Scientist: What surface does this nanobody cover on its target, the large ribosomal subunit protein bL28 from Myxococcia?

The target sequence is: MAKCQLTGKQRLVGNNVSHANNKTKRVQKANIQWKRLWVPEEEKFVRLQVSARAMRTVTRMGLYAFIKKNGLRYKDFGLVGPAN

The starting nanobody is: EVQLVESGGGLVQAGGFLRLSCELRGSTSSLNTAAWFRQAPGKEREFVAGMDDDTLYAEFVKGRFTISRDNAKSTVYLQMSSLKPEDTAIYFCARLKVLIVVGGPSAADYWGRGTQVTVSS

A model of the two together, with the target as the first chain:
């Protein structure tokens, strides 16, 4: 779908500011947000509620390594964890 | 030696207020990532509120508690309002390696001794 290409919208942008930017409202609402993450080692998604800083770290190293490095438990995330 | 020292707990009536404090002592480290947990009798320790650059609150807190900090004093606060009897618990301060709600207790590298909060009906 090529909506993006739509030109006119380029948004003057920043400027349809007055549309009271939905983003701003969403940011407020998202203070309770969960975030989904694909875990390749178990071929499933998990949901996390973490700070933005923590999420950047998880994204960088992957959830498996993150769990191991921080002494967390795989089962708390709905994961089985590495085989013996 | 690193110590986390909580204070501010006590007995209050439902609807009341308390301000908990947690001071990091005995270390040049800062409270980079800190959180409050609570544990009621017969229950597991559960996340209440925490902060790094962001703040996170457990769903049950929404609107009633506010976490803040004073970096110059290496102190984190939990301002509690509209307290309910079900908020009765020992409240623990922790320094965390990462700010995460689920599995949070395992993220702690230091715990305080806890401060009792009792809310009477």
């Amino acid at each position: 779908m090529a909506k993006c290409q739509l030109t006119g919208k380029q948004r003057l942008v920043g400027n349809n500011v007055s549309h009271a930017n939905n983003k701003t409202k969403r940011v407020q609402k998202a203070n309770i947000q969960w975030k989904r993450l694909w875990v390749p080692e178990e071929e499933k998604f998990v949901r996390l509620q973490v700070s933005a800083r923590a999420m950047r770290t998880v994204t960088r190293m992957g959830l498996y390594a993150f769990i191991k490095k921080n002494g967390l438990r795989y089962k708390d995330f709905g994961l089985v964890g590495p085989a013996n | 030696e690193v110590q986390l020292v909580e204070s501010g707990g006590g007995l209050v009536q439902a609807g009341g207020f308390l301000r908990l404090s947690c001071e990091l002592r005995g270390s040049t480290s800062s409270l980079n990532t800190a959180a409050w947990f609570r544990q009621a009798p017969g229950k597991e320790r559960e996340f209440v509120a925490g902060m790094d650059d962001d703040t996170l609150y457990a769903e049950f807190v929404k609107g009633r508690f506010t976490i803040s900090r004073d970096n110059a004093k290496s102190t984190v606060y939990l301002q509690m309002s509209s307290l309910k009897p079900e908020d009765t618990a020992i409240y623990f301060c922790a320094r965390l390696k990462v700010l995460i709600v689920v599995g949070g207790p395992s993220a702690a590298d230091y715990w305080g001794r806890g401060t009792q909060v009792t809310v009477s009906s």

Colleague: It covers a strand and the neighboring loops and helices. The binder's CDR3 pairs backbone to backbone with target Gln49 and Ser51 and touches hydrophobic Val50, Phe66, Leu72 and Phe77. Aspartates in CDR2 meet target Ser51, Ala52 and Arg53. Numbering is sequential along each chain, not an antibody scheme. All structures and outcomes here are computed predictions, not laboratory measurements.

Scientist: What happens on changing valine 101 to glutamine, in CDR3?

Colleague: Predicted affinity decreases. Either residue makes a backbone hydrogen bond with target Gln49 and rests against it, so the local contacts don't explain the loss. The starting design remains the parent, the best so far, on which each candidate is built.

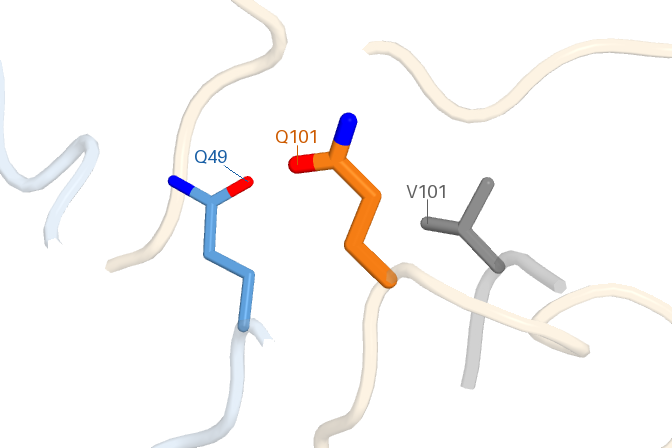
Valine 101 to glutamine beside target Gln49, with the old side chain gray, the new one orange and target residues blue. Only one of the repeated predictions is pictured each time, with dashes for its possible hydrogen bonds; a bond that most other predictions lack is treated as absent in the text.

Scientist: And valine 101 to isoleucine with serine 106 to isoleucine?

Colleague: This candidate is predicted to bind more weakly. Binder Ile101 keeps the backbone bond to target Gln49 but loses the packing, and position 106 lets go of target Leu72. The pose also shifts, and neither edit can be blamed alone.

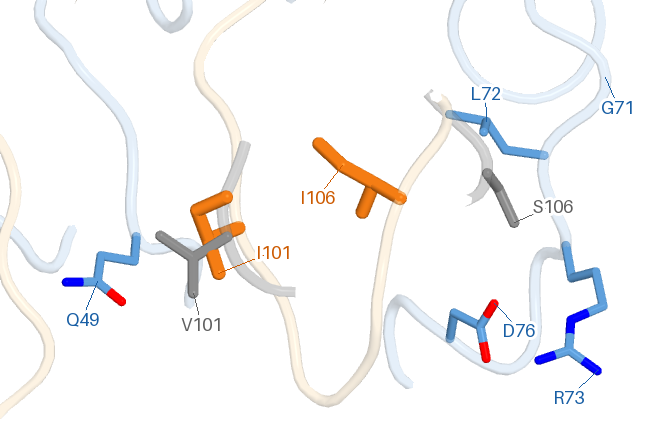
Serine 106 to isoleucine and valine 101 to isoleucine, with target Gln49 and Leu72.

Scientist: What about isoleucine 100 to phenylalanine with valine 101 to leucine?

Colleague: Predicted affinity falls. In the parent, Ile100 lies against target Val50 and Phe77. A ring might crowd that spot, but the candidate cannot be placed reliably, so this is conjecture.

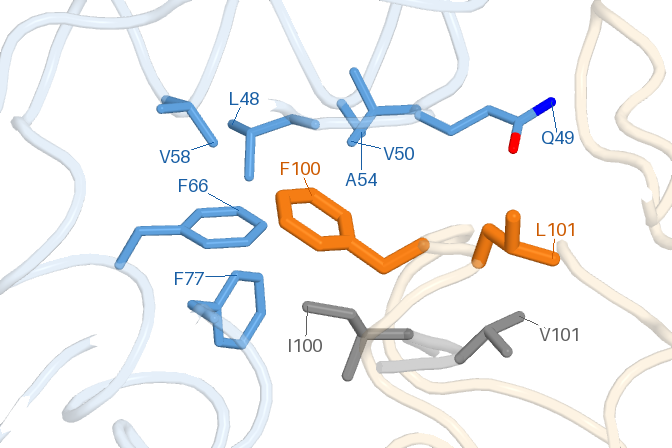
Isoleucine 100 to phenylalanine and valine 101 to leucine, with target Gln49, Val50, Phe66 and Phe77.

Scientist: Valine 98 to phenylalanine with serine 106 to arginine, both in CDR3?

Colleague: Predicted affinity increases, and this becomes the parent. Binder Phe98 keeps valine's contacts with target Phe66 and Asn70 and adds Leu72. Binder Arg106 still touches target Leu72, hydrogen-bonds to the Gly71 backbone and lies along Arg73 despite their like charges. The pose shifts, and binder Lys97 loses target Asn70. Greater reach plausibly helps, though the two contributions cannot be separated.

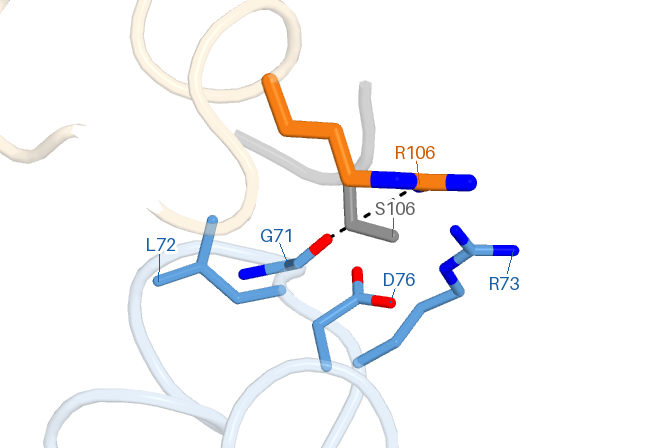
Serine 106 to arginine, with target Gly71, Leu72, Arg73 and Asp76.

Scientist: In CDR2, how does aspartate 54 to glutamate fare?

Colleague: Predicted affinity is essentially unchanged, so the parent keeps aspartate. Both acids touch target Ser51 and hydrogen-bond to the Ala52 backbone, suggesting that the extra methylene fits but adds nothing.

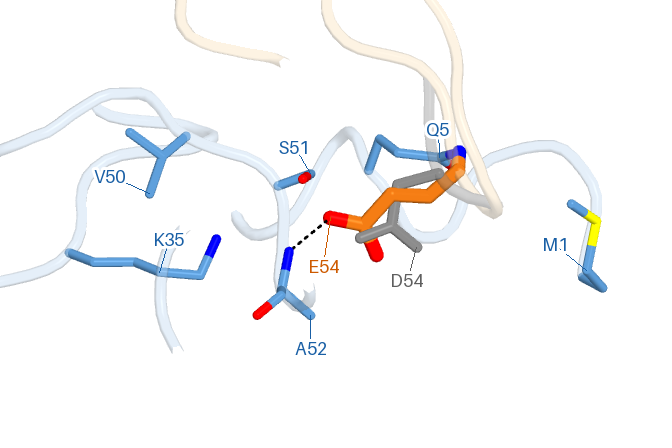
Aspartate 54 to glutamate near target Ser51 and Ala52, with the old binder overlaid on the new pose.

Scientist: Leucine 99 to proline with glycine 103 to proline, in CDR3?

Colleague: The candidate is predicted to bind far more weakly, and its placement is uncertain. The parent's Leu99 shares a backbone hydrogen bond with target Ser51, while its Gly103 only grazes target Leu72 and Asp76. Proline lacks an amide hydrogen and restricts the backbone, so it could break that pairing or distort the loop.

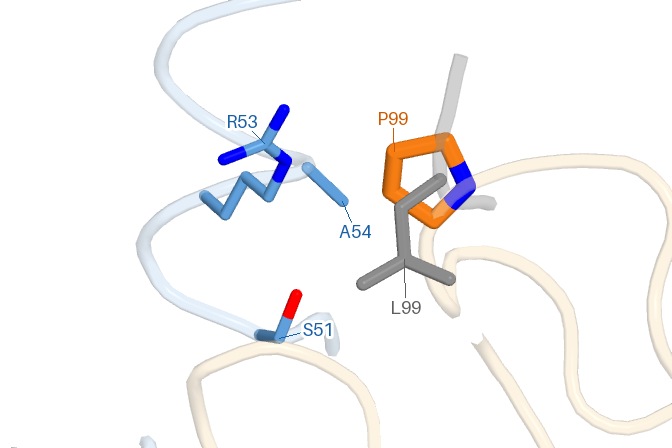
Leucine 99 to proline, with target Ser51, Arg53 and Ala54.

Scientist: What of aspartate 52 to glutamine with leucine 56 to phenylalanine, in CDR2?

Colleague: Predicted affinity drops sharply. In the parent, Asp52 hydrogen-bonds to target Ser51, and Leu56 sits against target Gln33 and Val50. Larger side chains may not fit there, but no dependable pose emerges to show it.

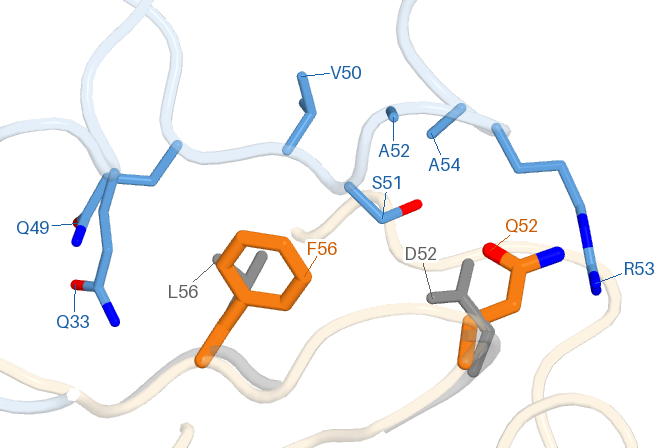
Leucine 56 to phenylalanine and aspartate 52 to glutamine, overlaid on the parent's pose, with target Gln33, Val50 and Ser51.

Scientist: And leucine 56 to isoleucine with valine 102 to proline?

Colleague: This candidate is predicted to bind more tightly, and both edits carry forward. Binder Ile56 adds target Gln49 to leucine's contacts. In CDR3, Pro102 keeps target Phe77 but loses Asp76. Nearby, binder Phe98 trades target Leu72 for Ala54 and Thr57, and binder Ile100 gains target Phe66. Proline may steady a loop shape that seats these side chains, although neither edit is isolated here.

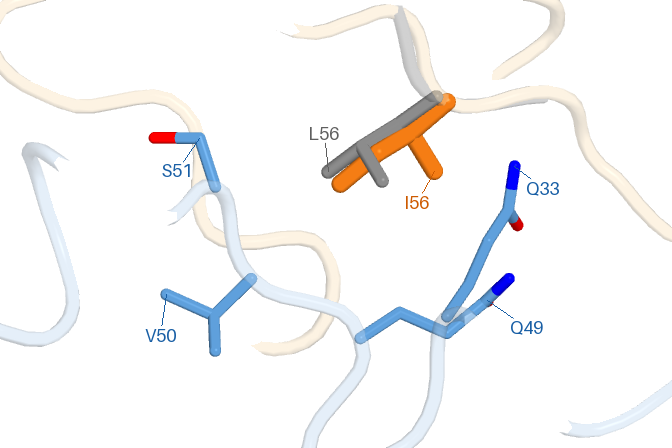
Leucine 56 to isoleucine, with target Gln33, Gln49, Val50 and Ser51.

Scientist: Alanine 107 to leucine, in CDR3?

Colleague: Predicted affinity rises, making this the parent. Alanine hardly reaches target Leu72, whereas leucine settles against both Leu72 and Asn70. The longer nonpolar side chain probably covers surface that alanine leaves open. Binder Pro102 also picks up target Asp76, while binder Phe98 gives up target Asn70.

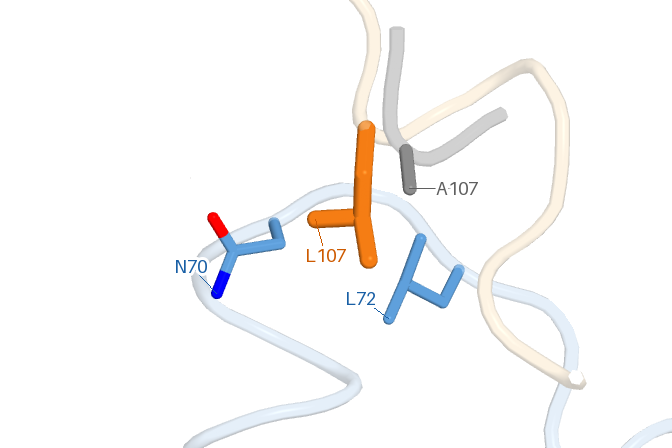
Alanine 107 to leucine, with target Asn70 and Leu72.

Scientist: How about aspartate 54 to asparagine with glycine 103 to aspartate?

Colleague: There is a large decrease in predicted affinity. Binder Asn54 keeps aspartate's contacts without its charge. Binder Asp103 touches more than glycine does, even bonding to the target's Arg73 backbone, but brings a negative charge beside target Asp76. Repulsion, lost glycine flexibility or the missing charge at 54 could each contribute.

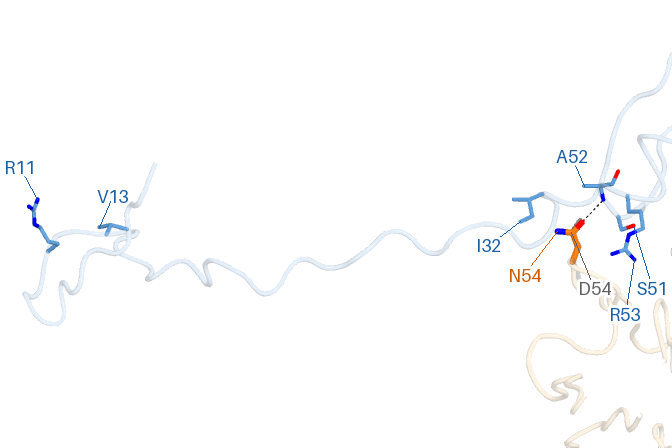
Aspartate 54 to asparagine, with target Arg11, Ser51, Ala52 and Arg53.

Scientist: Valine 101 to lysine with proline 102 to threonine?

Colleague: Weaker binding is predicted. Binder Lys101 adds a hydrogen bond to target Gln49, and binder Thr102 keeps proline's partners. However, binder Ile56, Tyr57 and Ile100 lose contacts with target Gln33, Gln49 and Phe77 respectively, which may outweigh the new bond.

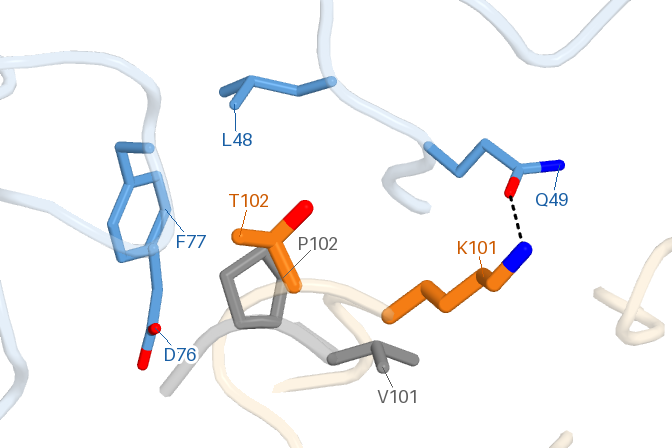
Proline 102 to threonine and valine 101 to lysine, with target Gln49, Asp76 and Phe77.

Scientist: What follows from aspartate 54 to threonine with phenylalanine 98 to tyrosine?

Colleague: Predicted affinity decreases greatly. The pose shifts, yet both positions keep their partners, so the contacts offer no explanation. Burying a hydroxyl near target Ala54, Thr57 and Phe66 might be costly, as might removing the binder's acid.

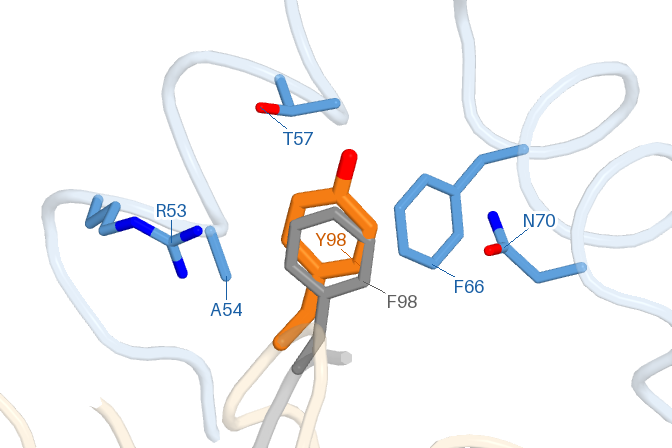
Phenylalanine 98 to tyrosine, with target Ala54, Thr57 and Phe66.

Scientist: And aspartate 54 to glycine alone?

Colleague: It is predicted to bind more weakly. Glycine loses both the packing against target Ser51 and the hydrogen bond to Ala52, suggesting that the aspartate helps anchor CDR2.

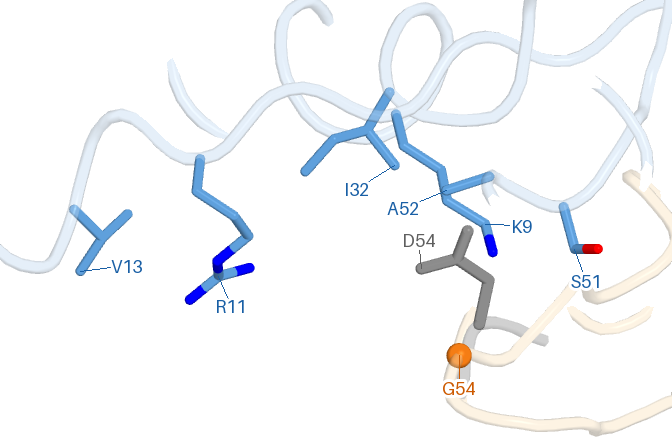
Aspartate 54 to glycine, with target Arg11, Ser51 and Ala52.

Scientist: Isoleucine 56 to methionine?

Colleague: Predicted affinity goes down. Methionine keeps target Gln49 and Val50 but exchanges Gln33 for Ser51. A compact, branched side chain may suit this spot better than a long, flexible one.

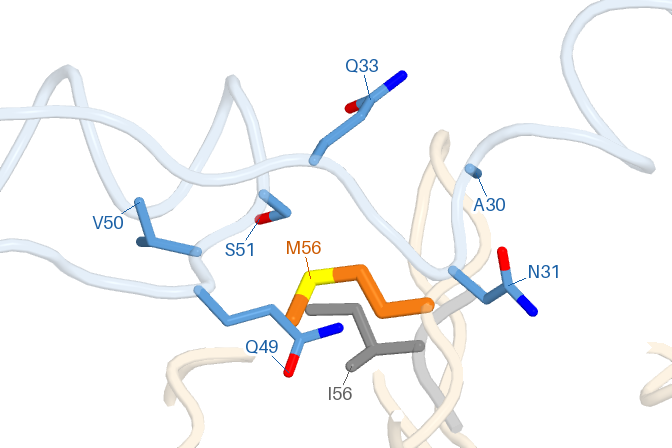
Isoleucine 56 to methionine, with target Gln33, Gln49, Val50 and Ser51.

Scientist: What about isoleucine 100 to methionine with valine 101 to asparagine?

Colleague: The pair lowers predicted affinity. Binder Met100 retains target Val50 and Phe66 but loses Phe77, and the salt bridge from binder Asp53 to target Arg53 disappears. An extra hydrogen bond from binder Asn101 to target Gln49 apparently fails to compensate.

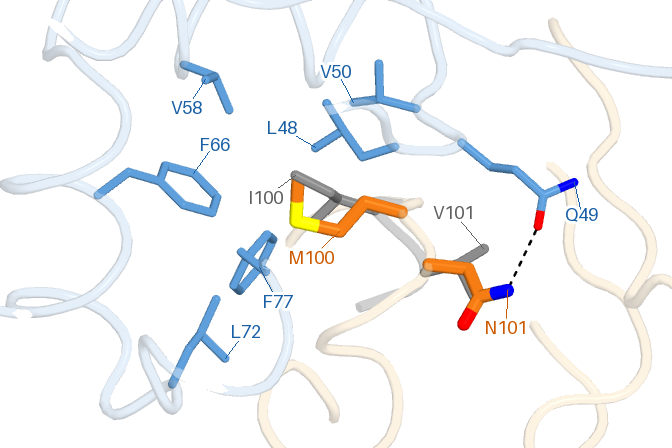
Isoleucine 100 to methionine and valine 101 to asparagine, with target Gln49, Val50, Phe66 and Phe77.

Scientist: Aspartate 54 to threonine with isoleucine 56 to leucine?

Colleague: This candidate is predicted to bind more weakly than the parent. Both positions keep the same target contacts, which leaves the result unexplained. The lost charge or the altered branching could matter.

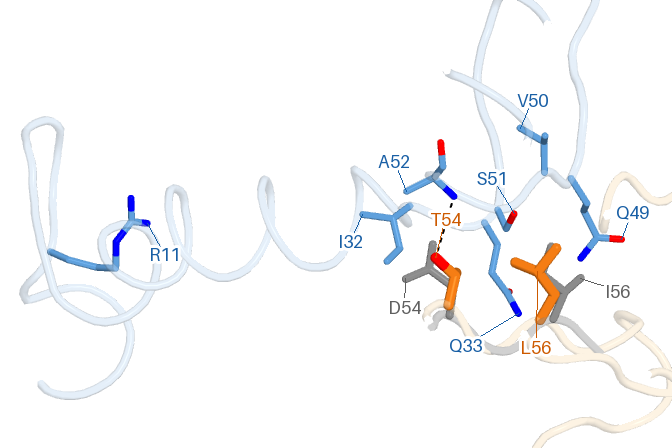
Isoleucine 56 to leucine and aspartate 54 to threonine, with target Gln33, Gln49, Val50, Ser51 and Ala52.

Scientist: Which design is best overall?

Colleague: The one carrying valine 98 to phenylalanine, serine 106 to arginine, leucine 56 to isoleucine, valine 102 to proline and alanine 107 to leucine. It is predicted to bind far more tightly than the start, with a confidently modelled interface.

Its sequence is: EVQLVESGGGLVQAGGFLRLSCELRGSTSSLNTAAWFRQAPGKEREFVAGMDDDTIYAEFVKGRFTISRDNAKSTVYLQMSSLKPEDTAIYFCARLKFLIVPGGPRLADYWGRGTQVTVSS

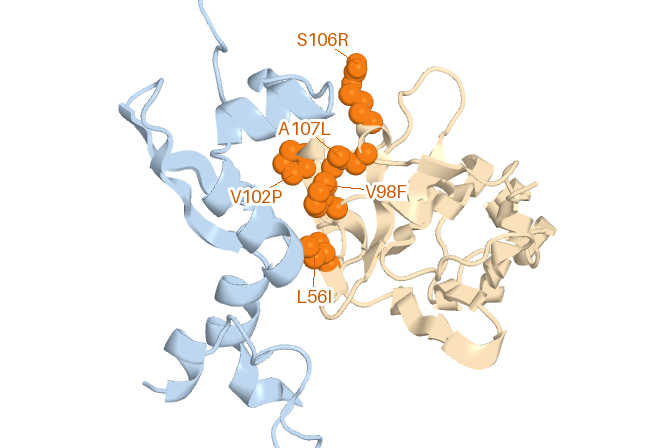
The whole final complex, with the target pale blue, the binder pale orange and side chains that differ from the start as orange spheres.

Scientist: So what does this target want from a binder?

Colleague: The predictions favor a CDR3 whose backbone at 99 and 101 pairs with target Ser51 and Gln49, surrounded by nonpolar side chains. Binder Phe98, Ile100 and Pro102 together cover target Val50, Ala54, Phe66 and Phe77, while binder Arg106 and Leu107 reach the loop around target Leu72. Only Leu107 shows its benefit as a single edit.

In CDR2, they favor isoleucine at 56 and an acid at 54, either aspartate or glutamate, with binder Asp52 and Asp53 holding target Ser51 and Arg53.

They disfavor glycine at 54 and methionine at 56. Paired edits suggest, less certainly, avoiding proline at 99 or 103, an acid beside target Asp76, tyrosine at 98, and replacements for binder Ile100 or Val101. An added hydrogen bond is no guarantee of higher predicted affinity on this surface.